# A nanobody against the DUF7710 domain of Methylosinus

A phenylalanine on a helix of the DUF7710 domain-containing protein from Methylosinus forms an aromatic patch with two more from neighboring loops. Charged side chains border it, and the site continues over a serine-rich loop to a strand bearing histidines.

Target sequence: MVDVWVFNGNSSRFPSAIFVSKDKAMQWASEKGLAGTLTKYPVDIPLYDYAIENGWFKPKSEKHCSSEFIGNFSSASQDHIHIGSEDPSC

Starting nanobody: QVQLVESGGGLVQPGGSLRLSCAASGFKSDDFLAAWFRQAPGKEREGVSWLNTLRRTATYVDSVKDRFTISRHNANNTVYLQMNMLKPEDTAIYYCAARDYFVSNADEEDFDYWGQGTQVTVSS

Structure prediction before any mutation:
């Protein structure tokens, strides 16, 4: 199974970088003084299916199986690292 | 076992301020969608504010925008609702809610975990 690390800046609309190596991603973020979130994604596995497979989510209603829900879903249990922030308050 | 415990409610005069706290425990993840709901007497429960801790984005209903601020303290996993310029119509039982997944910017009533509620009364 191949995983990638995806970086989102705190204000970005799209990811700004994708890395196979977690260490390279961390180094790049450190060198550039970035603030954001680095999230691990499984390749070729939709996040909705991934969360169900890992037991992080269980659909309970027709809404939870709708195209809109599936296409916009992510689990808080997905591996991620906050970069450049000591206080994640909004 | 996820638990949410609210505190900080009370009686306050119009124009006053209160800060509600929601102590969250038992989550397996560092992040979650948190929300404050309120229910006034004789009315349906309504969403007030939402905090996506992963994206660090806050959303508010129009009636409280610029008066209320939702935030999270990094060190103790507590979610706050700072309520300023309180009005009699803000009188309600306030509930903390949370869930461990994200779906677009939906202001949902579909939350898995709820606190017991804390009373806020705004009267002269």
């Amino acid at each position: 199974m191949v995983d990638v690390w995806v970086f989102n800046g705190n204000s970005s609309r799209f990811p700004s970088a994708i890395f196979v190596s977690k260490d390279k991603a961390m180094q790049w973020a450190s060198e550039k003084g970035l603030a954001g979130t680095l999230t691990k994604y499984p390749v070729d596995i939709p996040l909705y299916d991934y969360a169900i497979e890992n037991g992080w989510f269980k659909p309970k209603s027709e809404k939870h199986c709708s195209s809109e829900f599936i296409g916009n879903f992510s689990s808080a249990s997905q591996d991620h690292i906050h970069i450049g922030s000591e206080d994640p308050s909004c | 076992q996820v638990q949410l415990v609210e505190s900080g409610g009370g009686l306050v005069q119009p124009g006053g301020s209160l800060r509600l706290s929601c102590a969250a425990s038992g989550f397996k993840s560092d992040d979650f969608l948190a929300a404050w709901f309120r229910q006034a007497p004789g009315k349906e429960r309504e969403g007030v504010s939402w905090l996506n801790t992963l994206r660090r984005t806050a959303t508010y209903v129009d009636s409280v925008k610029d008066r209320f601020t939702i935030s999270r303290h990094n060190a103790n996993n507590t979610v706050y609702l700072q309520m300023n310029m309180l009005k009699p119509e803000d009188t309600a039982i306030y509930y903390c809610a949370a869930r461990d997944y994200f779906v677009s910017n939906a202001d949902e009533e579909d939350f898995d975990y709820w606190g017991q509620g804390t009373q806020v009364t705004v009267s002269s």

All structures and effects described here came from modelling, and none was checked by experiment. Each candidate was made from the best design so far, the template, and compared with it. Mutations always refer to the nanobody, whose binding loops are CDR1, CDR2 and CDR3. Numbering is sequential along each chain and follows no antibody scheme.

## The aromatic patch and CDR2

The first candidate was R55->K + Y101->I. In CDR2, R55 had hydrogen-bonded to the backbone of target S12, while Y101 in CDR3 lay against target F57, F69 and F73. Predicted affinity fell sharply. K55 found no lasting partner, and although I101 still met the phenylalanines and reached target S75, the pose shifted and binder L54 left target H80. A branched side chain may be a poor substitute for a ring here, but the lost arginine bond could also have mattered.

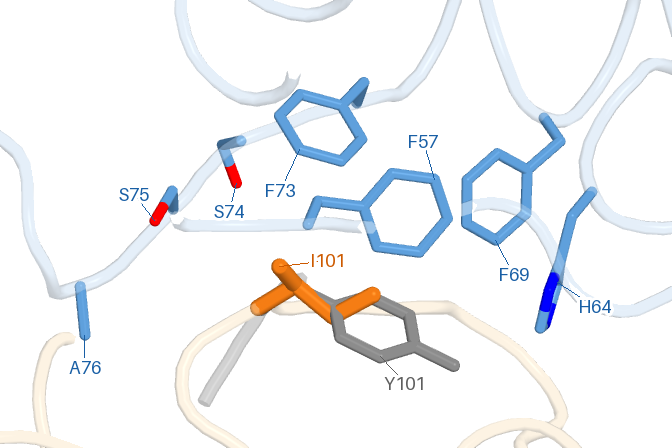
Y101->I beside target F57, F69 and F73, with the old side chain in gray, the new one in orange and target residues in blue. The close-ups each come from a single predicted structure, whose polar contacts are dashed; the text goes by what most predictions agree on, which may be fewer bonds.

L51->G + A58->S changed two CDR2 residues that had no regular contact with the target. The calculation strongly disfavored the pair and could not place the nanobody reliably. Interface contacts did not explain this, though replacing leucine with glycine may have weakened the loop's internal support.

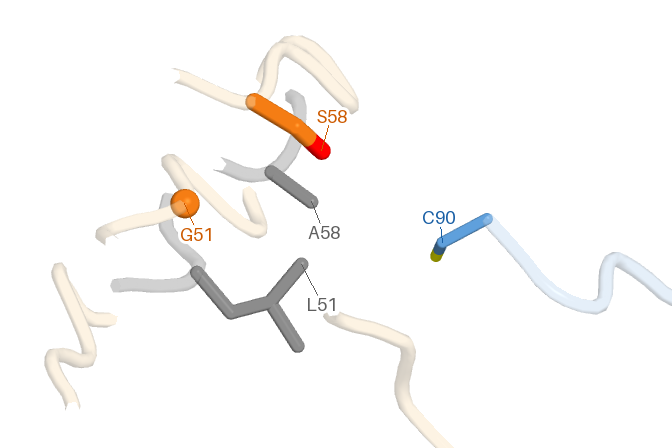
L51->G + A58->S, shown with target C90.

## CDR3 along the helical face

D112->P replaced an aspartate that formed a salt bridge with target K60. The predicted effect was negative. Proline made no persistent contact, and binder D110 lost its hydrogen bond to target H64, although binder E109 gained a salt bridge to target K63. Either the missing charge or proline's constraint on the backbone could have been responsible.

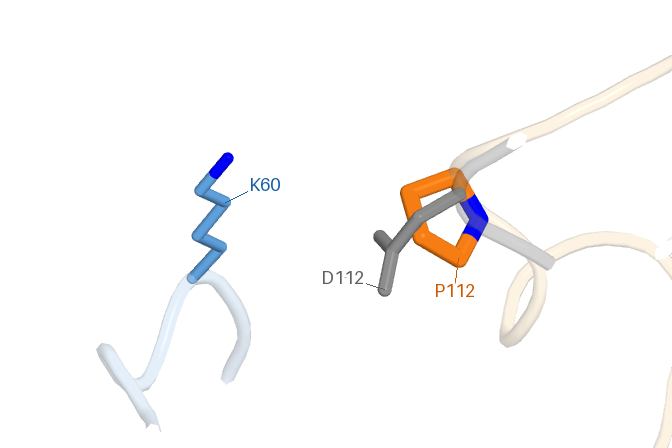
D112->P near target K60.

N105->F altered a CDR3 asparagine that had no stable partner on the target. It was predicted to boost binding, and the candidate became the template. The new ring rested against target K63, E68 and F69, and binder E109 formed a salt bridge with that lysine, while binder S104 drew away from target N72. Phenylalanine probably suited the spot because it could cover both an aromatic neighbor and the nonpolar stems of charged side chains.

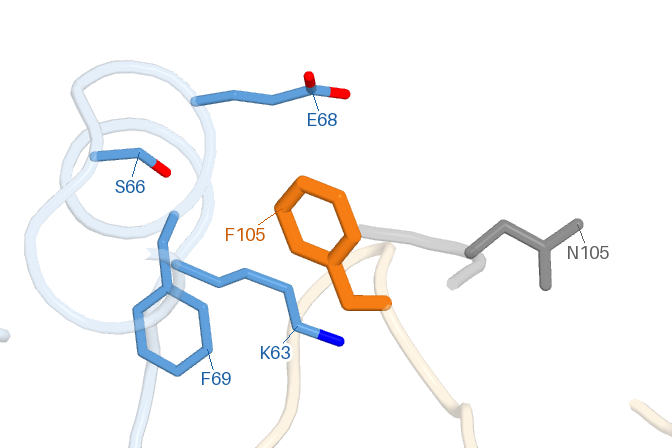
N105->F among target K63, E68 and F69, with the old binder superimposed on the new pose.

In F102->Y + F105->T, the first mutation affected a residue that leaned on target A76 and shared a backbone hydrogen bond with target S74. The second removed the ring lying on target K63, E68 and F69. The predicted effect was strongly negative. Y102 kept its predecessor's contacts and added target S75, whereas T105 reached only the lysine. Reduced coverage of the helix was the likelier cause, though the mutations were not tried separately.

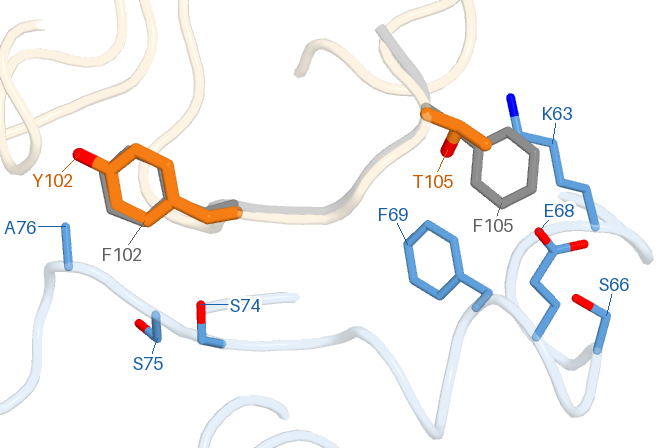
F102->Y + F105->T beside target K63, E68, F69 and the S74 to A76 stretch.

D100->T + D107->Q + E109->Q neutralized three CDR3 acids. D100 had bonded backbone to backbone with target A76, and the other two had formed salt bridges with target K63. The combination was predicted to diminish binding greatly, and no dependable pose emerged. Glutamine cannot pair with lysine by charge, while the branched threonine may have disturbed the loop's backbone.

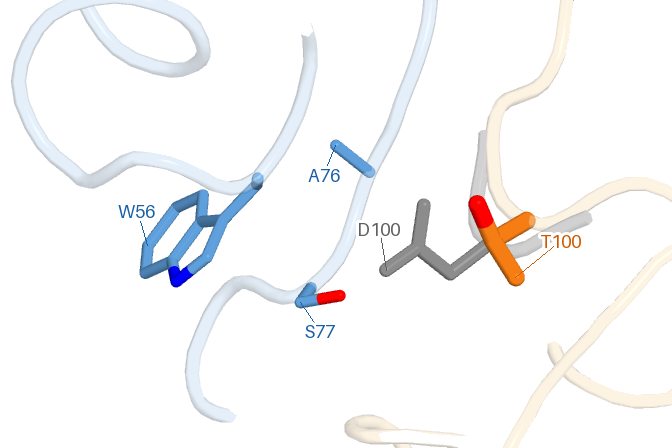
D100->T near target W56, A76 and S77.

## The serine-rich loop and its surroundings

S29->L + Y101->G replaced the CDR1 serine that touched target A76 and hydrogen-bonded to its backbone, along with the tyrosine on the aromatic patch. Predicted affinity dropped steeply, leaving the position of the nanobody uncertain. Leucine lacks the serine's hydroxyl, and glycine offers nothing to cover the phenylalanines, so both mutations were plausible causes.

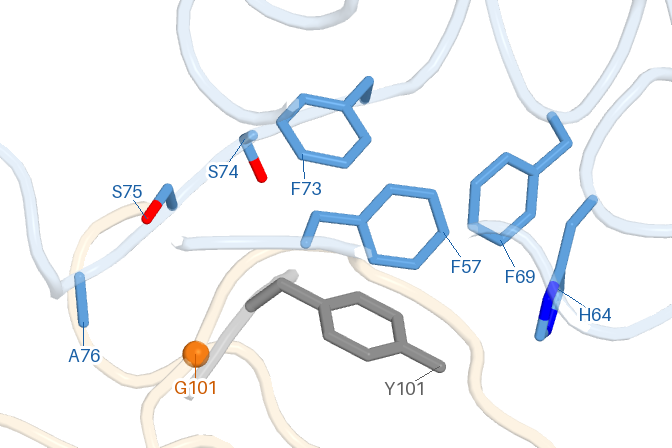
Y101->G facing target F57, F69 and F73.

S29->D + F105->Y changed the same serine at target A76 and added a hydroxyl to the ring on target K63, E68 and F69. This candidate was heavily disfavored by the calculation. D29 stayed against target A76 but hydrogen-bonded to target S77 instead, and Y105 had no sustained contact. The helical face may have had no room for the hydroxyl, although the new charge in CDR1 could have shared the blame.

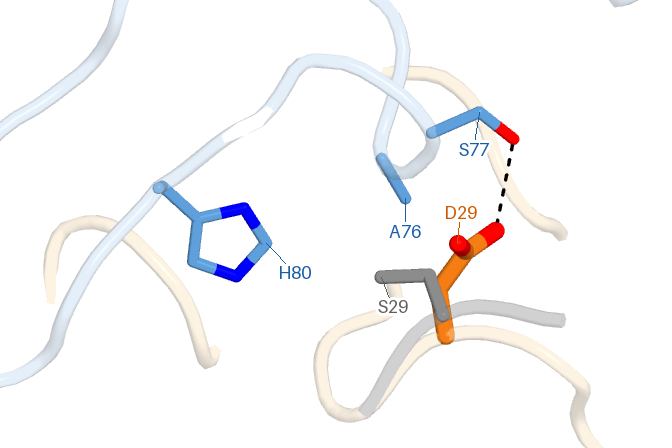
S29->D beside target A76, S77 and H80.

T57->I exchanged a CDR2 threonine that stood clear of the target. Predicted affinity was essentially unchanged, and the template was kept. Isoleucine also stood clear, so its extra nonpolar surface apparently had nothing to cover.

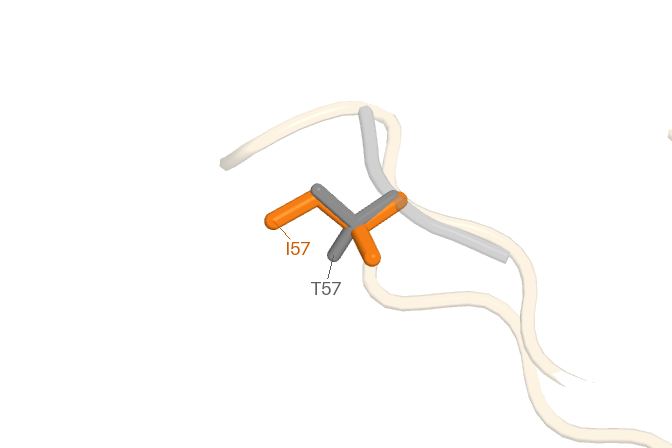
T57->I, with no target residue near enough to be drawn.

D31->Y + D100->Y + D107->Q removed the CDR1 aspartate that hydrogen-bonded to target H80 and H82, the CDR3 aspartate paired with the backbone of target A76, and the one bridging to target K63. The predicted effect was markedly negative. Y31 lay on target H80 without the histidine bonds, Y100 met target W56, and both made backbone hydrogen bonds involving target S77. Q107 only grazed the lysine, and binder S29 left target A76. The added aromatic contact evidently did not compensate for the disrupted polar network.

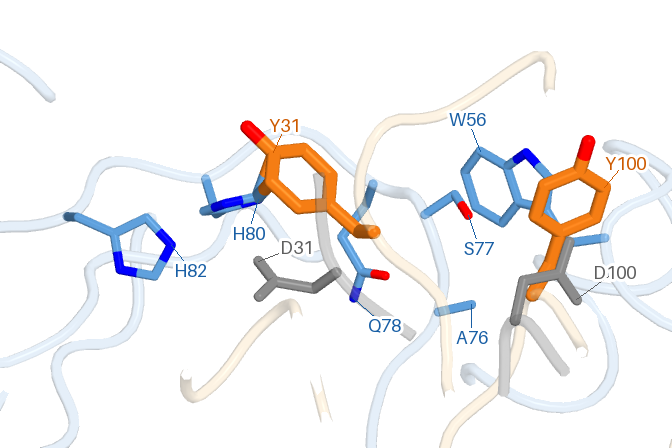
D31->Y + D100->Y near target W56, A76, S77, H80 and H82.

## The strands and adjoining loops

R55->H + T57->I + S104->D combined mutations at three loosely engaged positions. In the template, R55 only brushed target S12, T57 had no regular partner, and S104 skimmed target E68 and N72. Predicted affinity rose, and all three were carried forward in a new template. H55 settled against target N8 and paired its backbone with target S11, while I57 now lay on target S11 and R13. Binder L54 and R56 gained backbone hydrogen bonds with target T37 and S11, respectively. D104 stayed peripheral, and binder D110 lost its bond to target H64. A better-seated CDR2 was the likely explanation. Since T57->I alone had been neutral, its new contacts seemed to depend on the accompanying mutations.

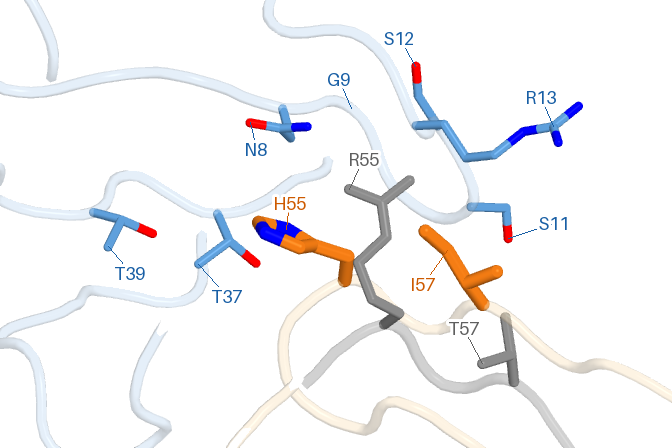
R55->H + T57->I beside target N8, S11, R13 and T37.

F32->Y + A106->L enlarged a CDR1 residue that just reached target A76 and a CDR3 residue with no lasting contact. The calculation favored the pair, which became the template. Y32 remained marginal and L106 found no partner, while the salt bridges from binder D107 to target K63 and from binder D112 to target K60 disappeared. The contacts did not account for the gain, but it suggested that those bridges were dispensable in this setting.

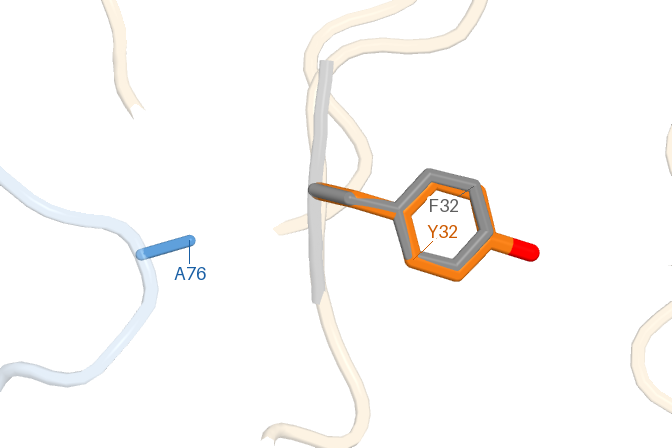
F32->Y near target A76.

D31->T + D100->Y replaced the aspartates bonded to target H80 and H82 and to the backbone of target A76. Binding was predicted to diminish severely. T31 touched target H80 without hydrogen-bonding to either histidine, and Y100 lay on target W56 and S77, its backbone now paired with the latter. Binder S29 lost its bond to target A76, and binder H55 and R56 lost theirs to target S11. As in the earlier candidate with Y100, the backbone pairing seemed to have slipped along the target loop.

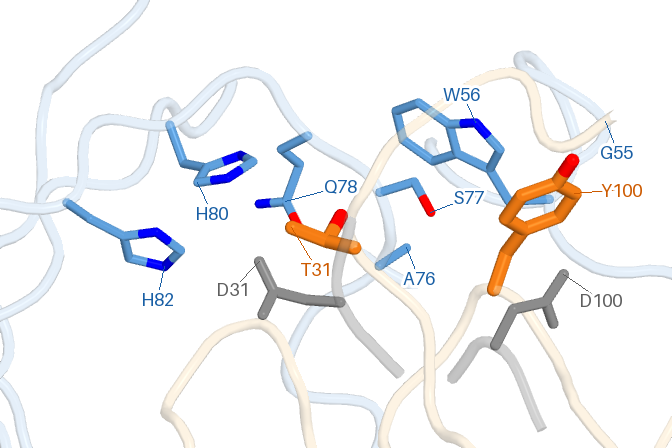
D31->T + D100->Y near target W56, A76, S77, H80 and H82.

L54->V + D100->Q shortened the CDR2 leucine that lay on target T37 and H80, with a backbone bond to the threonine, and again changed the aspartate paired with target A76. Predicted affinity fell. Both backbone bonds survived, but V54 now leaned on target A76 and H80, and binder residues 55 to 57 lost their hold on target S11. The shorter side chain may have drawn CDR2 out of place, though an effect of the glutamine could not be excluded.

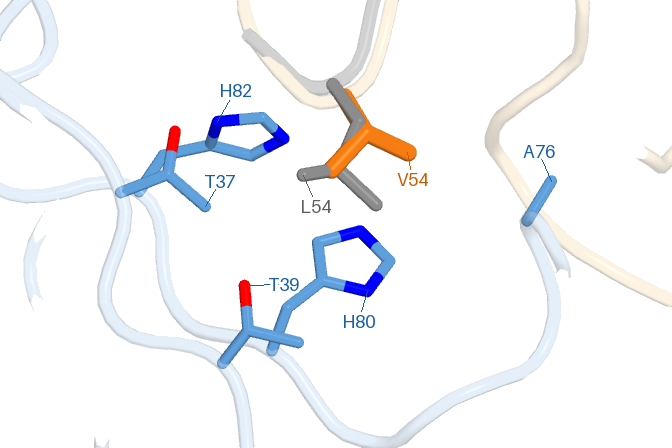
L54->V among target T37, A76 and H80.

## The central contacts of CDR3

Y101->Q + F102->R replaced neighboring aromatic residues. Y101 had covered target F57, F69 and F73, and F102 had rested on target S75 and A76 while bonding to the backbone of target S74. The pair was strongly disfavored by the calculation, which found no trustworthy arrangement of the complex. Flexible polar side chains were probably ill suited to surfaces that flat rings had covered.

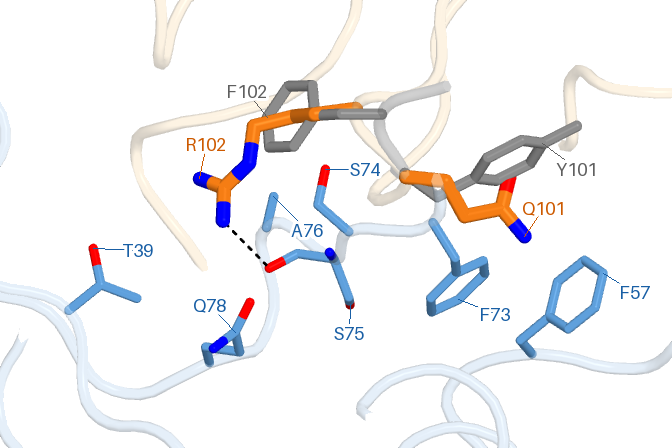
Y101->Q + F102->R near target F57, F73, S74, S75 and A76.

R99->A + F105->S removed an arginine with no consistent target contact and the ring on target K63, E68 and F69. The predicted effect was large and negative. A99 made no contact either, and S105 scarcely reached the lysine, although binder D107 and D110 regained their links to target K63 and H64. As with threonine and tyrosine at position 105, lost packing on the helix offered an explanation, but R99 may also have supported the loop.

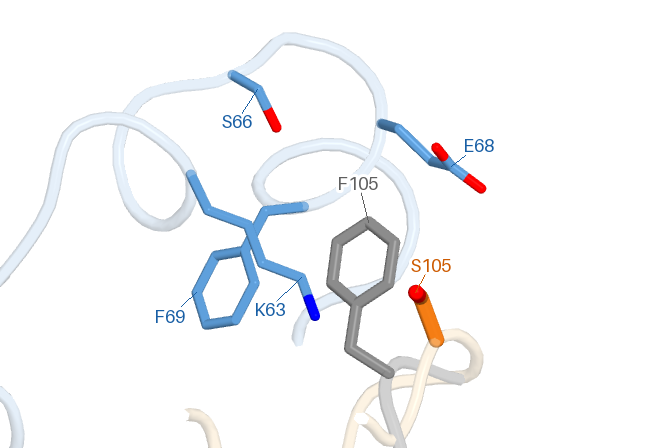
F105->S beside target K63, E68 and F69.

T53->R + L54->V + F102->K changed a CDR2 threonine at the fringe of target H82, the leucine on target T37 and H80, and the phenylalanine along target S74 to A76. Predicted affinity plunged, and the pose could not be assigned with confidence. Long cationic side chains may have fitted poorly here, and valine may again have unsettled CDR2, but no single cause could be identified.

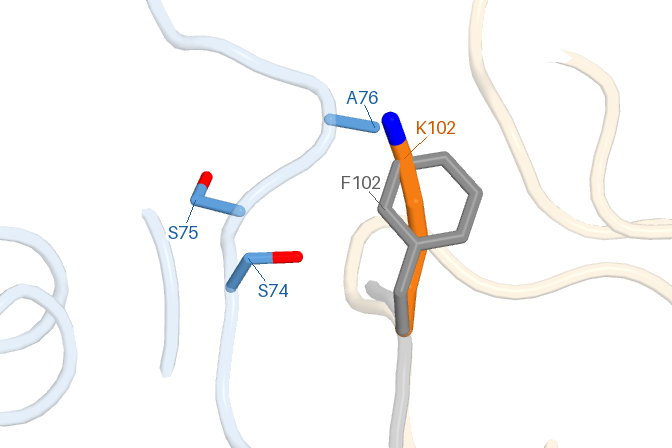
F102->K beside target S74, S75 and A76.

## The interface as a whole

The best design carried F32->Y + R55->H + T57->I + S104->D + N105->F + A106->L. Its interface was modelled with confidence, and the calculation favored it by a wide margin over the starting nanobody.

Final nanobody: QVQLVESGGGLVQPGGSLRLSCAASGFKSDDYLAAWFRQAPGKEREGVSWLNTLHRIATYVDSVKDRFTISRHNANNTVYLQMNMLKPEDTAIYYCAARDYFVDFLDEEDFDYWGQGTQVTVSS

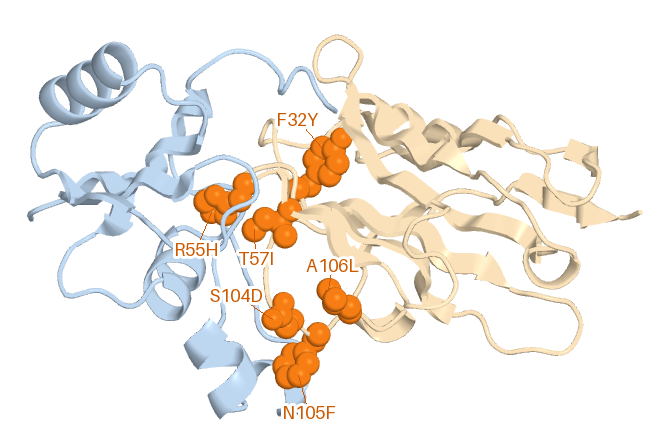
The final complex, with the target in pale blue, the binder in pale orange and side chains that differ from the start as orange spheres.

The predictions favored aromatic side chains in CDR3: Y101 on target F57, F69 and F73, F102 along target S74 to A76, and F105 on target K63, E68 and F69, with nonpolar V103 between them. Only at position 105 was the ring's benefit isolated. Around this core, the preferred design used small polar S29 and the backbone of D100 to hold target A76, D31 to hydrogen-bond to target H80 and H82, and the acids E109 and D110 to pair with target K63. In CDR2, it placed leucine at 54 against target T37 and H80, with H55, R56 and I57 along the target's N8 to R13 segment.

The predictions argued against giving up the rings at 101 and 102, putting tyrosine or a small polar residue at 105, replacing the aspartates at 31 and 100, shortening L54, or introducing proline at 112. Apart from the proline, these warnings came from combined mutations, so they apply less certainly to each position alone.